Design review of a nanobody against an Opisthorchiidae MD-2-related lipid-recognition domain-containing protein

A surface that mixes acidic, basic and hydrophobic side chains poses an awkward problem, because a binder has to cover the nonpolar parts without burying a charge that lacks a partner. The site on this MD-2-related lipid-recognition domain-containing protein from Opisthorchiidae was such a surface, spread over strands and loops, and the binder was a 121-residue nanobody (VHH). All structures and changes in binding came from a computational model that judged predicted interfaces, and none was measured.

Target sequence: MHSVNLLSCSIIIYATSLTDAANFRDCGSTSATVRRVTTSPCNGSPCILLKGAPANIRIRFTTRQRTTIGEAVVFGTLAGERISLPWSHGNACGRVTPPCPIVPGEEYTYTYTGVVPTRYPAGVMTVRWELLDARMQPFLCVDFDVQLVDAPQ

Starting nanobody: QVQLQESGGGLVQPGGSLRLSCAASGFTENFIRDSWVRQAPGEGREWVSSIDVTLGDTWYADSVKGRFTIARDNVKNTLYLLMDSLKSDDTAVYYCAKLSLDRKPTLYTYWGQGTQVTVSS

Computed backbone of the complex, before any changes:
């Protein structure tokens, strides 16, 4: 009857989930388990970001502990040099859904939209994104690559 | 080693103002962010405000937005927190923190010893 349709629906759902994940590495999360990192726009591997244009990141995660997020610290490595990115911010707690407080075992999505800096050269950059708790400890830390390109002028 | 020392705390009436300072010594590292964090009696630490050392951007907790101002003096290498319209809920020990990339592949935080702010009617 409709068993084949249910299996087809399930396959479609699973395939969509498998193809949506961005490449990331844990870089020392003390209490979070990161499930997925998504960057937008993403027109390549690594995702291509146009200088001066907006870019979005989403991080899906759970924690092992009740967590109060203080701030996000974001920096990169570009051409062998560490740089501070203009994506660091406070009040990261206002950027999670469902809202803080973060309780253990529930899944949360952190979302940030920022403008890609124009002052750095084009090339592949490794981004490190850390979410700090109120004690300034990186309860969540992820690394992922992006490709910076000049906007058409 | 980096040592941080806060000053400028004290007893003040509600509606009053204070300026906290954080002096750094022994410092040879590149810091990327300076922050104020407070801890009220019997509570956990609460982030208050941060300033990006390179870009100058500032951020505030909702509880202090519009009343507190974070600033740096690069010449004196001093971090400030200007606190206006103080409320009893602002009573806490205030700590400065400086975040560095130079010592480790991840962030390392240096903490001051704290300065007490008491808002009492």
């Amino acid at each position: 009857m409709h068993s084949v349709n249910l299996l087809s629906c399930s396959i479609i759902i699973y395939a969509t989930s498998l193809t949506d994940a961005a490449n990331f590495r844990d870089c020392g999360s003390t209490s979070a388990t990161v499930r997925r990192v998504t960057t937008s726009p993403c027109n390549g591997s690594p995702c291509i970001l146009l200088k001066g244009a907006p870019a979005n990141i989403r991080i899906r995660f759970t924690t092992r502990q009740r967590t109060t997020i203080g701030e996000a610290v974001v920096f990169g490595t570009l051409a062998g040099e560490r740089i501070s990115l203009p994506w660091s911010h406070g009040n990261a707690c206002g950027r999670v859904t469902p809202p803080c407080p973060i309780v253990p075992g529930e899944e949360y999505t952190y979302t940030y939209t920022g403008v890609v800096p124009t002052r750095y050269p084009a090339g592949v950059m490794t981004v490190r994104w850390e979410l700090l708790d109120a004690r300034m400890q990186p309860f969540l830390c992820v690394d992922f690559d992006v490709q910076l390109v000049d906007a058409p002028q | 080693q980096v040592q941080l020392q806060e000053s400028g705390g004290g007893l003040v009436q509600p509606g009053g103002s204070l300026r906290l300072s954080c002096a750094a010594s022994g410092f040879t590292e590149n810091f990327i962010r300076d922050s104020w964090v407070r801890q009220a009696p019997g509570e956990g630490r609460e982030w208050v405000s941060s300033i990006d050392v390179t870009l100058g951007d500032t951020w505030y907790a909702d509880s202090v937005k519009g009343r507190f101002t974070i600033a740096r003096d690069n010449v004196k290498n001093t971090l400030y927190l200007l606190m206006d319209s103080l409320k009893s809920d602002d009573t806490a020990v205030y700590y400065c923190a400086k975040l560095s990339l130079d010592r480790k592949p991840t962030l390392y935080t240096y903490w001051g010893q704290g300065t007490q702010v008491t808002v009492s009617s």

Numbering is sequential along each chain and follows no antibody scheme. Each step made a change to the best design so far, called the incumbent, and was compared with it.

1. After Leu101Gln, in CDR3, the predicted affinity for the target was about the same. Neither the starting nanobody nor the variant could be placed reliably on the target, so there were no contacts to compare. The start remained the incumbent.

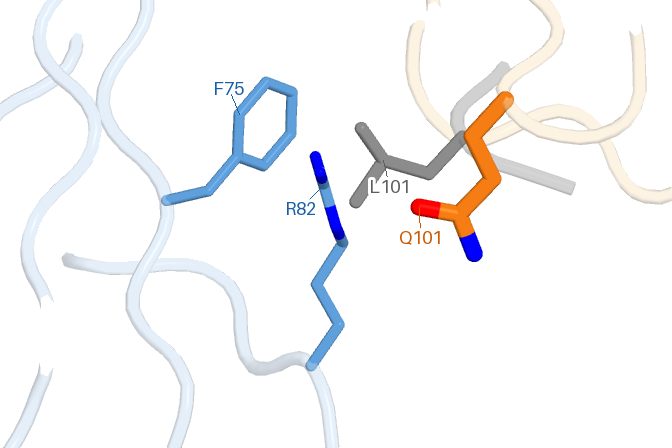
Leu101Gln is shown with target Phe75 and Arg82, with the old side chain in gray, the new one in orange and target residues in blue. The close-ups each come from a single predicted structure, whose polar contacts are dashed; only those that persist from model to model count as bonds in the text.

2. With Pro105Gly in place in CDR3, the target was predicted to be engaged far better than by the incumbent. The nanobody now had a defined pose, although Gly105 only brushed target Phe75, Arg128 and Glu130. Proline restricts the backbone and glycine frees it, so the gain probably came from a loop shape that suited the site. The change was carried forward.

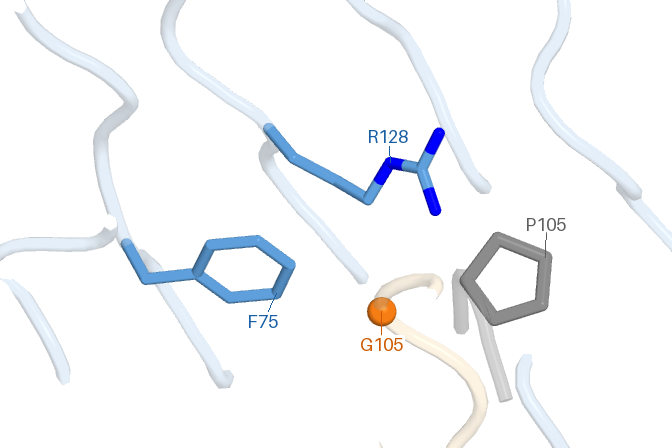
Pro105Gly is shown with target Phe75 and Arg128.

3. Asp102Thr, in CDR3, left the incumbent the better predicted binder. The backbone of Asp102 had hydrogen-bonded to target Arg82, whereas threonine made no consistent contact. Binder Ile32 gained packing against target Phe75, but binder Thr109 lost its hydrogen bond to the backbone of target Met136. The aspartate side chain may have helped indirectly, by positioning the loop.

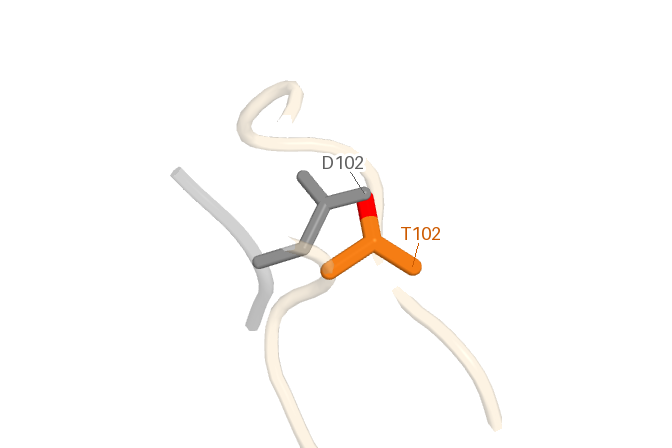
Asp102Thr is shown with no target residue near enough to draw.

4. After Ser35Asn, in CDR1, the computed affinity was far lower. Serine had hydrogen-bonded to Glu71 on a target strand, while asparagine rested against target Met136 instead. Binder Leu107 also came away from target Val73 and Glu130. Although an amide can donate hydrogen bonds, it apparently could not do so in the space that suited a small hydroxyl.

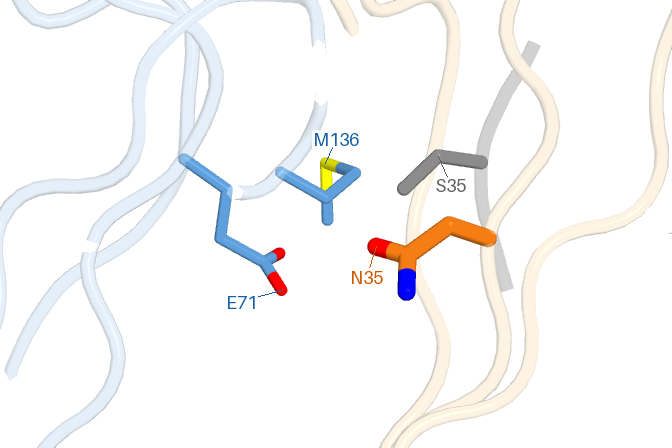
Ser35Asn is shown with target Glu71 and Met136.

5. With Leu101Gln in place, this time alongside Gly105, modelled binding was better than the incumbent's. Leucine had lain against target Phe75 and Arg82. Glutamine kept only the Phe75 contact, and binder Thr109 lost its hydrogen bond to the target Met136 backbone. These contacts did not explain the gain, though a neutral polar group might suit the charged surroundings. The change was kept, and the contrast with step 1 suggested that a substitution can be hard to judge until the binder has a pose.

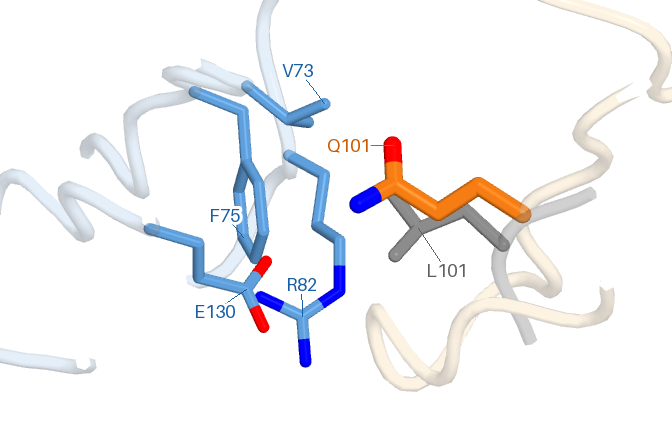
Leu101Gln is shown with target Val73, Phe75, Arg82 and Glu130.

6. Leu99Tyr, in CDR3, left the incumbent by far the better predicted binder. Leucine had only grazed target Val73 and Leu132, and tyrosine grazed target Glu130, Met136 and Pro138 in a shifted pose. New contacts formed, including a hydrogen bond from binder Trp59 to target Glu71, but binder Ser35, Trp47 and Leu107 lost their contacts with target Glu71, Asn91 and Leu132, respectively. Light contact apparently did not mean that there was room for a ring.

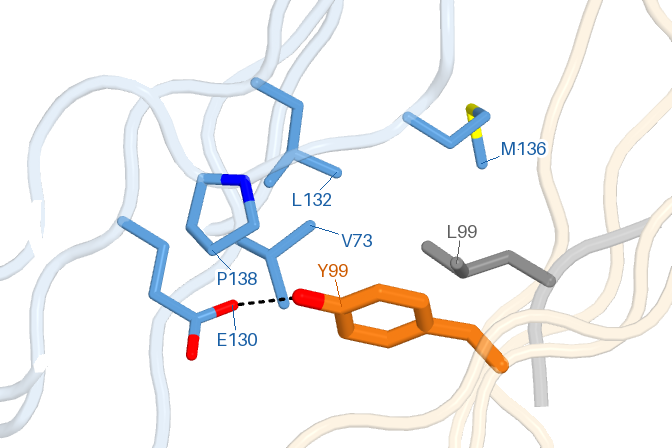
Leu99Tyr is shown with target Val73, Glu130, Leu132, Met136 and Pro138.

7. After Thr109Tyr, in CDR3, the expected affinity was far lower. Threonine had packed against Met136 in a target loop, and with tyrosine the model found no dependable placement for the nanobody. The much larger side chain may not have fitted against that loop.

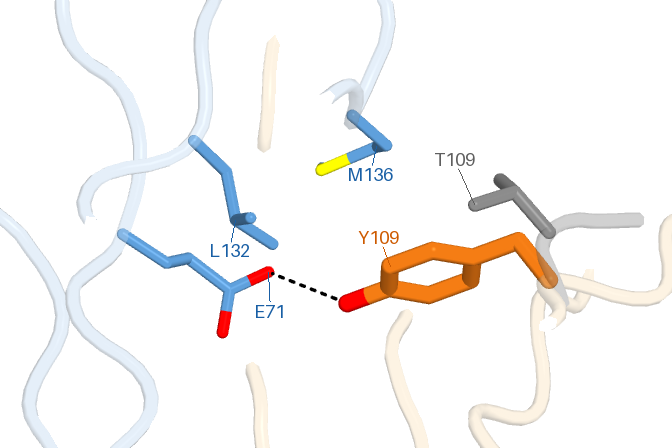
Thr109Tyr is shown with target Glu71, Leu132 and Met136.

8. With Leu107Tyr in place in CDR3, the target was engaged far worse in the model. Leucine had covered target Val73, Glu130 and Leu132, whereas tyrosine just reached target Pro138. The nanobody moved, gaining a salt bridge between its Asp57 and target Arg119, among other contacts, but losing the bonds from its Arg33 and Ser35 to target Glu71. The strand surface seemed to favor a compact aliphatic group.

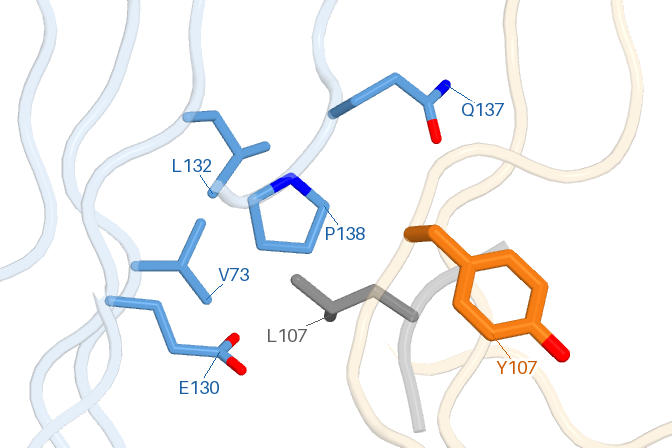
Leu107Tyr is shown with target Val73, Glu130, Leu132, Gln137 and Pro138.

9. Gln101Glu left the incumbent far ahead in predicted binding. Glutamine had rested on target Phe75, while glutamate held no lasting contact, and binder Leu107 lost its packing against target Leu132. The two side chains are nearly the same shape, so the negative charge was the likely cause, perhaps through repulsion from target Glu130 or the cost of shedding water.

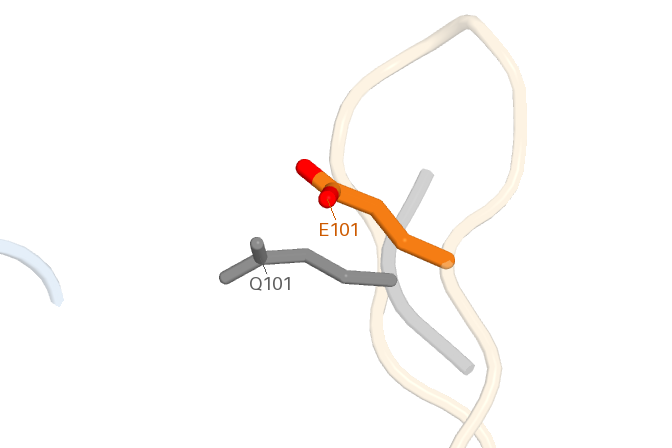
Gln101Glu is shown with the old binder laid onto the new pose and no target residue near enough to draw.

10. After Lys104Trp, in CDR3, the predicted affinity was about the same. Neither side chain made a persistent contact with the target, which probably explained why so large a change in size and charge mattered so little. The incumbent kept Lys104.

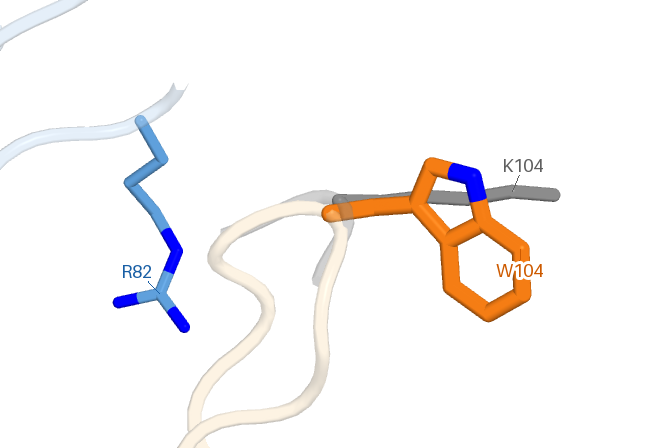
Lys104Trp is shown with target Arg82.

11. With Leu107Arg in place, computed binding was far worse than the incumbent's. Arginine formed a salt bridge with target Glu130 but gave up leucine's packing across target Val73, Glu130 and Leu132. The pose moved, and although binder Asp52 paired with target Arg82, binder Arg33 and Ser35 again lost their bonds to target Glu71. As with tyrosine, new polar contacts did not appear to repay the loss of the original fit.

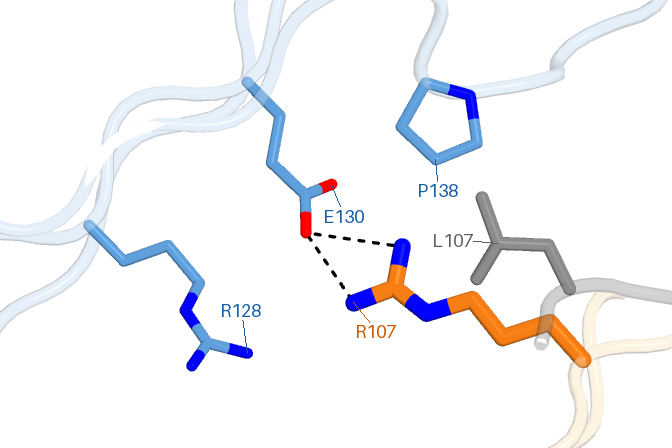
Leu107Arg is shown with target Arg128, Glu130 and Pro138, the old binder laid onto the new pose.

12. Ser50Gln, in CDR2, left the incumbent much the stronger binder in the prediction. Serine had hydrogen-bonded to target Glu71, and the glutamine variant had no trustworthy pose. Binder Arg33 and Ser35 converged on the same glutamate, so a longer side chain plausibly crowded the group.

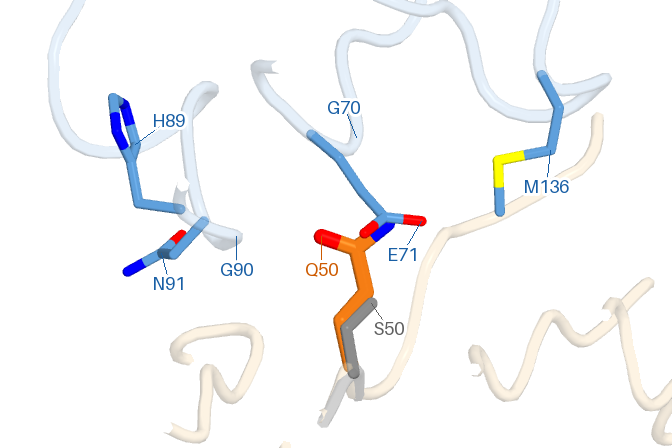
Ser50Gln is shown laid onto the earlier design's pose, with target Gly70, Glu71, His89, Gly90, Asn91 and Met136.

13. After Arg33Met, in CDR1, the modelled affinity was far lower. Arginine had made a salt bridge with target Glu71 and a hydrogen bond to the backbone of target Ala72, and without it the nanobody could not be placed with confidence. Methionine offers length but neither charge nor a side-chain donor, which pointed to the guanidinium group as the important feature.

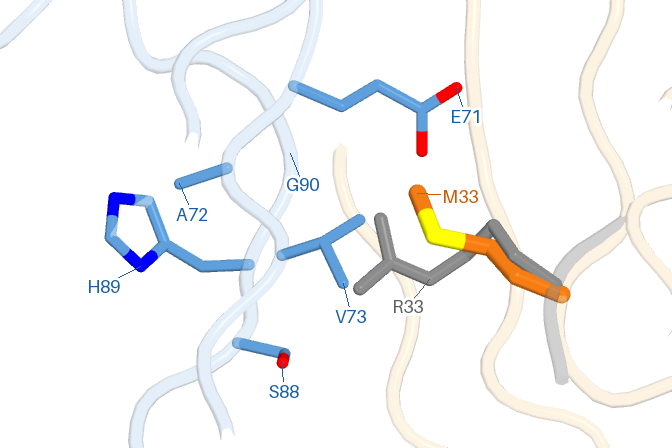
Arg33Met is shown laid onto the earlier design's pose, with target Glu71, Ala72, Val73, Ser88, His89 and Gly90.

14. With Gln101Lys in place, the target was predicted to be engaged far worse. Lysine kept the packing against target Phe75 and added a salt bridge with target Glu130, while binder Leu99 and Thr109 gained contacts with target Met136. However, it also brought a positive charge close to target Arg128, which may have outweighed those gains. Together with step 9, this suggested that the mixed charges here favored a neutral partner.

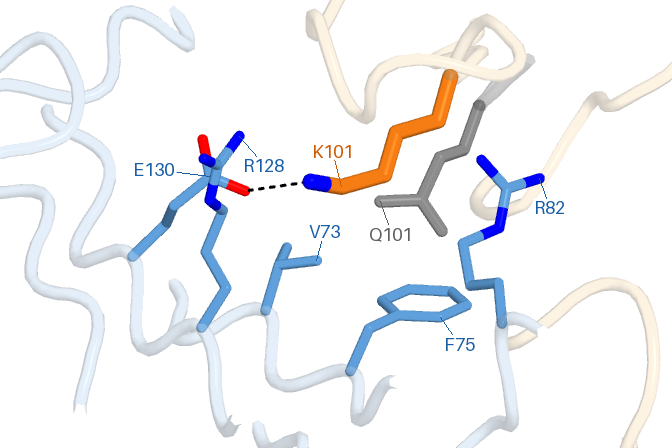
Gln101Lys is shown with target Val73, Phe75, Arg82, Arg128 and Glu130.

15. Ser35His left the incumbent far superior in computed binding. Like asparagine, histidine traded the hydrogen bond to target Glu71 for packing against target Met136. In the altered pose, binder Arg33 switched from target Glu71 to Glu130 and approached the like charge of target Arg82, while binder Trp47 left target Gly70 and Asn91. The ring was probably too bulky for the original arrangement.

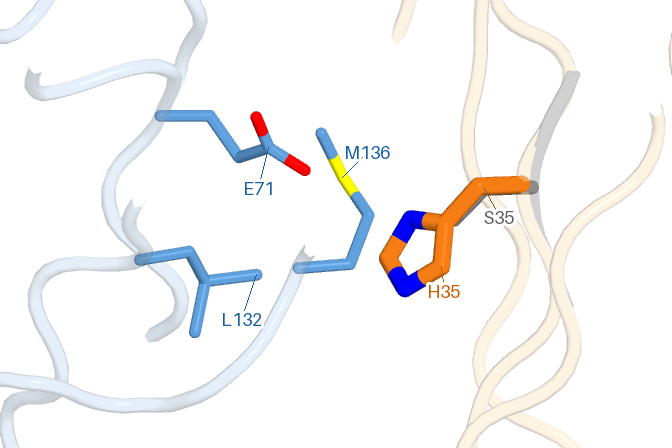
Ser35His is shown with target Glu71, Leu132 and Met136, the old binder laid onto the new pose.

16. After Ser35Met, the predicted affinity was far lower. Methionine could not replace serine's hydrogen bond to target Glu71, and no reliable pose emerged. Larger side chains had now fared badly here whether polar or nonpolar, consistent with a tight space suited to a hydroxyl.

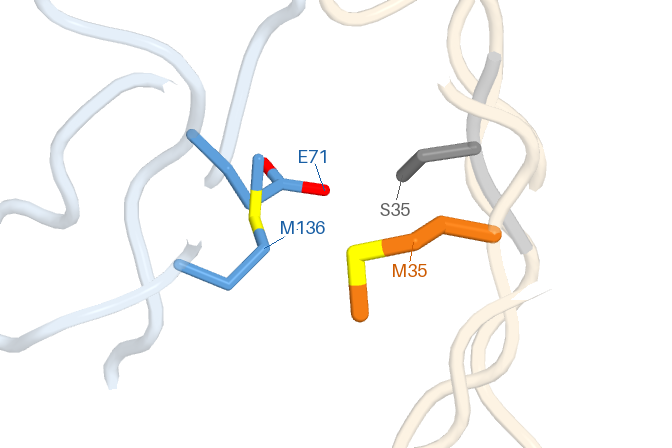
Ser35Met is shown with target Glu71 and Met136.

17. With Ser50Ala in place, the target was engaged better in the model than by the incumbent. Alanine packed against target Glu71 where serine had hydrogen-bonded to it, and binder Trp47 gained a hydrogen bond to that glutamate. Taken with the glutamine result, this suggested that small size mattered more at position 50 than polarity, since a neighbor could supply the donor. The change was carried forward.

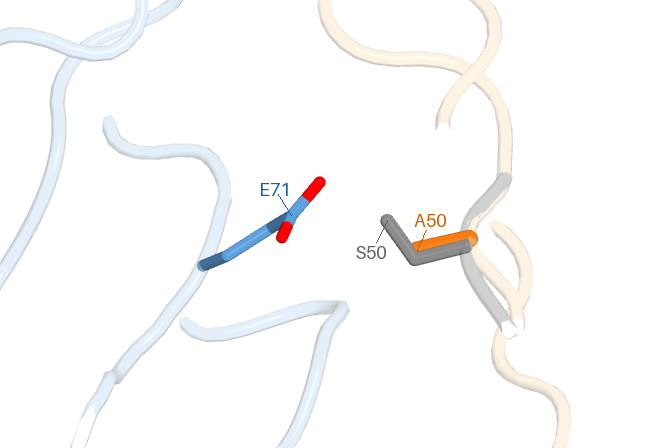
Ser50Ala is shown with target Glu71.

18. Asp102Glu left the incumbent the far better predicted binder. Aspartate had bonded through its backbone to target Arg82, whereas the glutamate variant had no credible pose. Keeping the charge was therefore not enough. As the threonine result had also suggested, aspartate's particular geometry may have supported the loop, although the contacts did not show how.

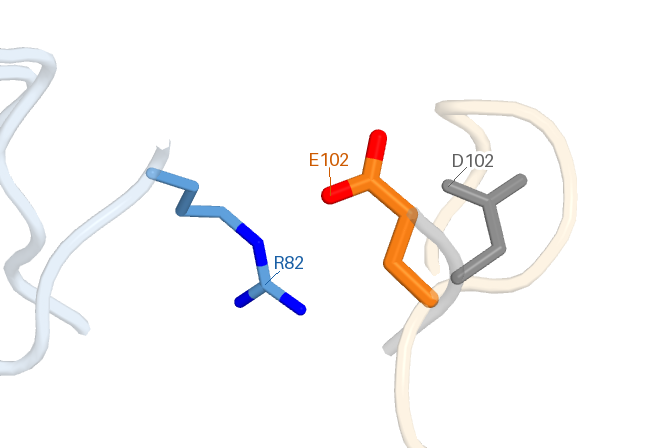
Asp102Glu is shown laid onto the earlier design's pose, with target Arg82.

The best design in the series was Ser50Ala + Leu101Gln + Pro105Gly. It had a confidently modelled interface and was predicted to bind far better than the start.

Final nanobody: QVQLQESGGGLVQPGGSLRLSCAASGFTENFIRDSWVRQAPGEGREWVSAIDVTLGDTWYADSVKGRFTIARDNVKNTLYLLMDSLKSDDTAVYYCAKLSQDRKGTLYTYWGQGTQVTVSS

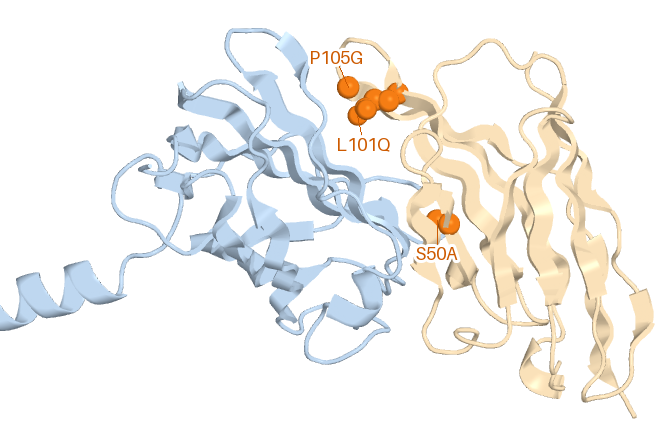
The whole final complex is shown with the target in pale blue, the binder in pale orange and the side chains that differ from the start as orange spheres.

The predictions favored a binder organized around target Glu71, with arginine at binder position 33 for the salt bridge, Ser35 and Trp47 as hydrogen-bond donors, and a small residue at 50, where alanine did best. In CDR3 they favored leucine at 107 against target Val73 and Leu132, and a compact threonine at 109 against target Met136. They also favored neutral glutamine at 101 and aspartate at 102, both bonded to target Arg82 in the final model, with glycine over proline at 105.

Other contacts were left untested. Binder Trp47, Trp59, Tyr60 and Asp62 met the target loop from His89 to Asn91, and binder Arg45 and Trp111 met the target loop from Ala134 to Met136. Binder position 104 accepted tryptophan without benefit. The predictions argued against added bulk at binder positions 35, 50, 99, 107 and 109, either charge at 101, and replacing Arg33 or Asp102, and they did not reward new salt bridges that came at the expense of the bonds to target Glu71.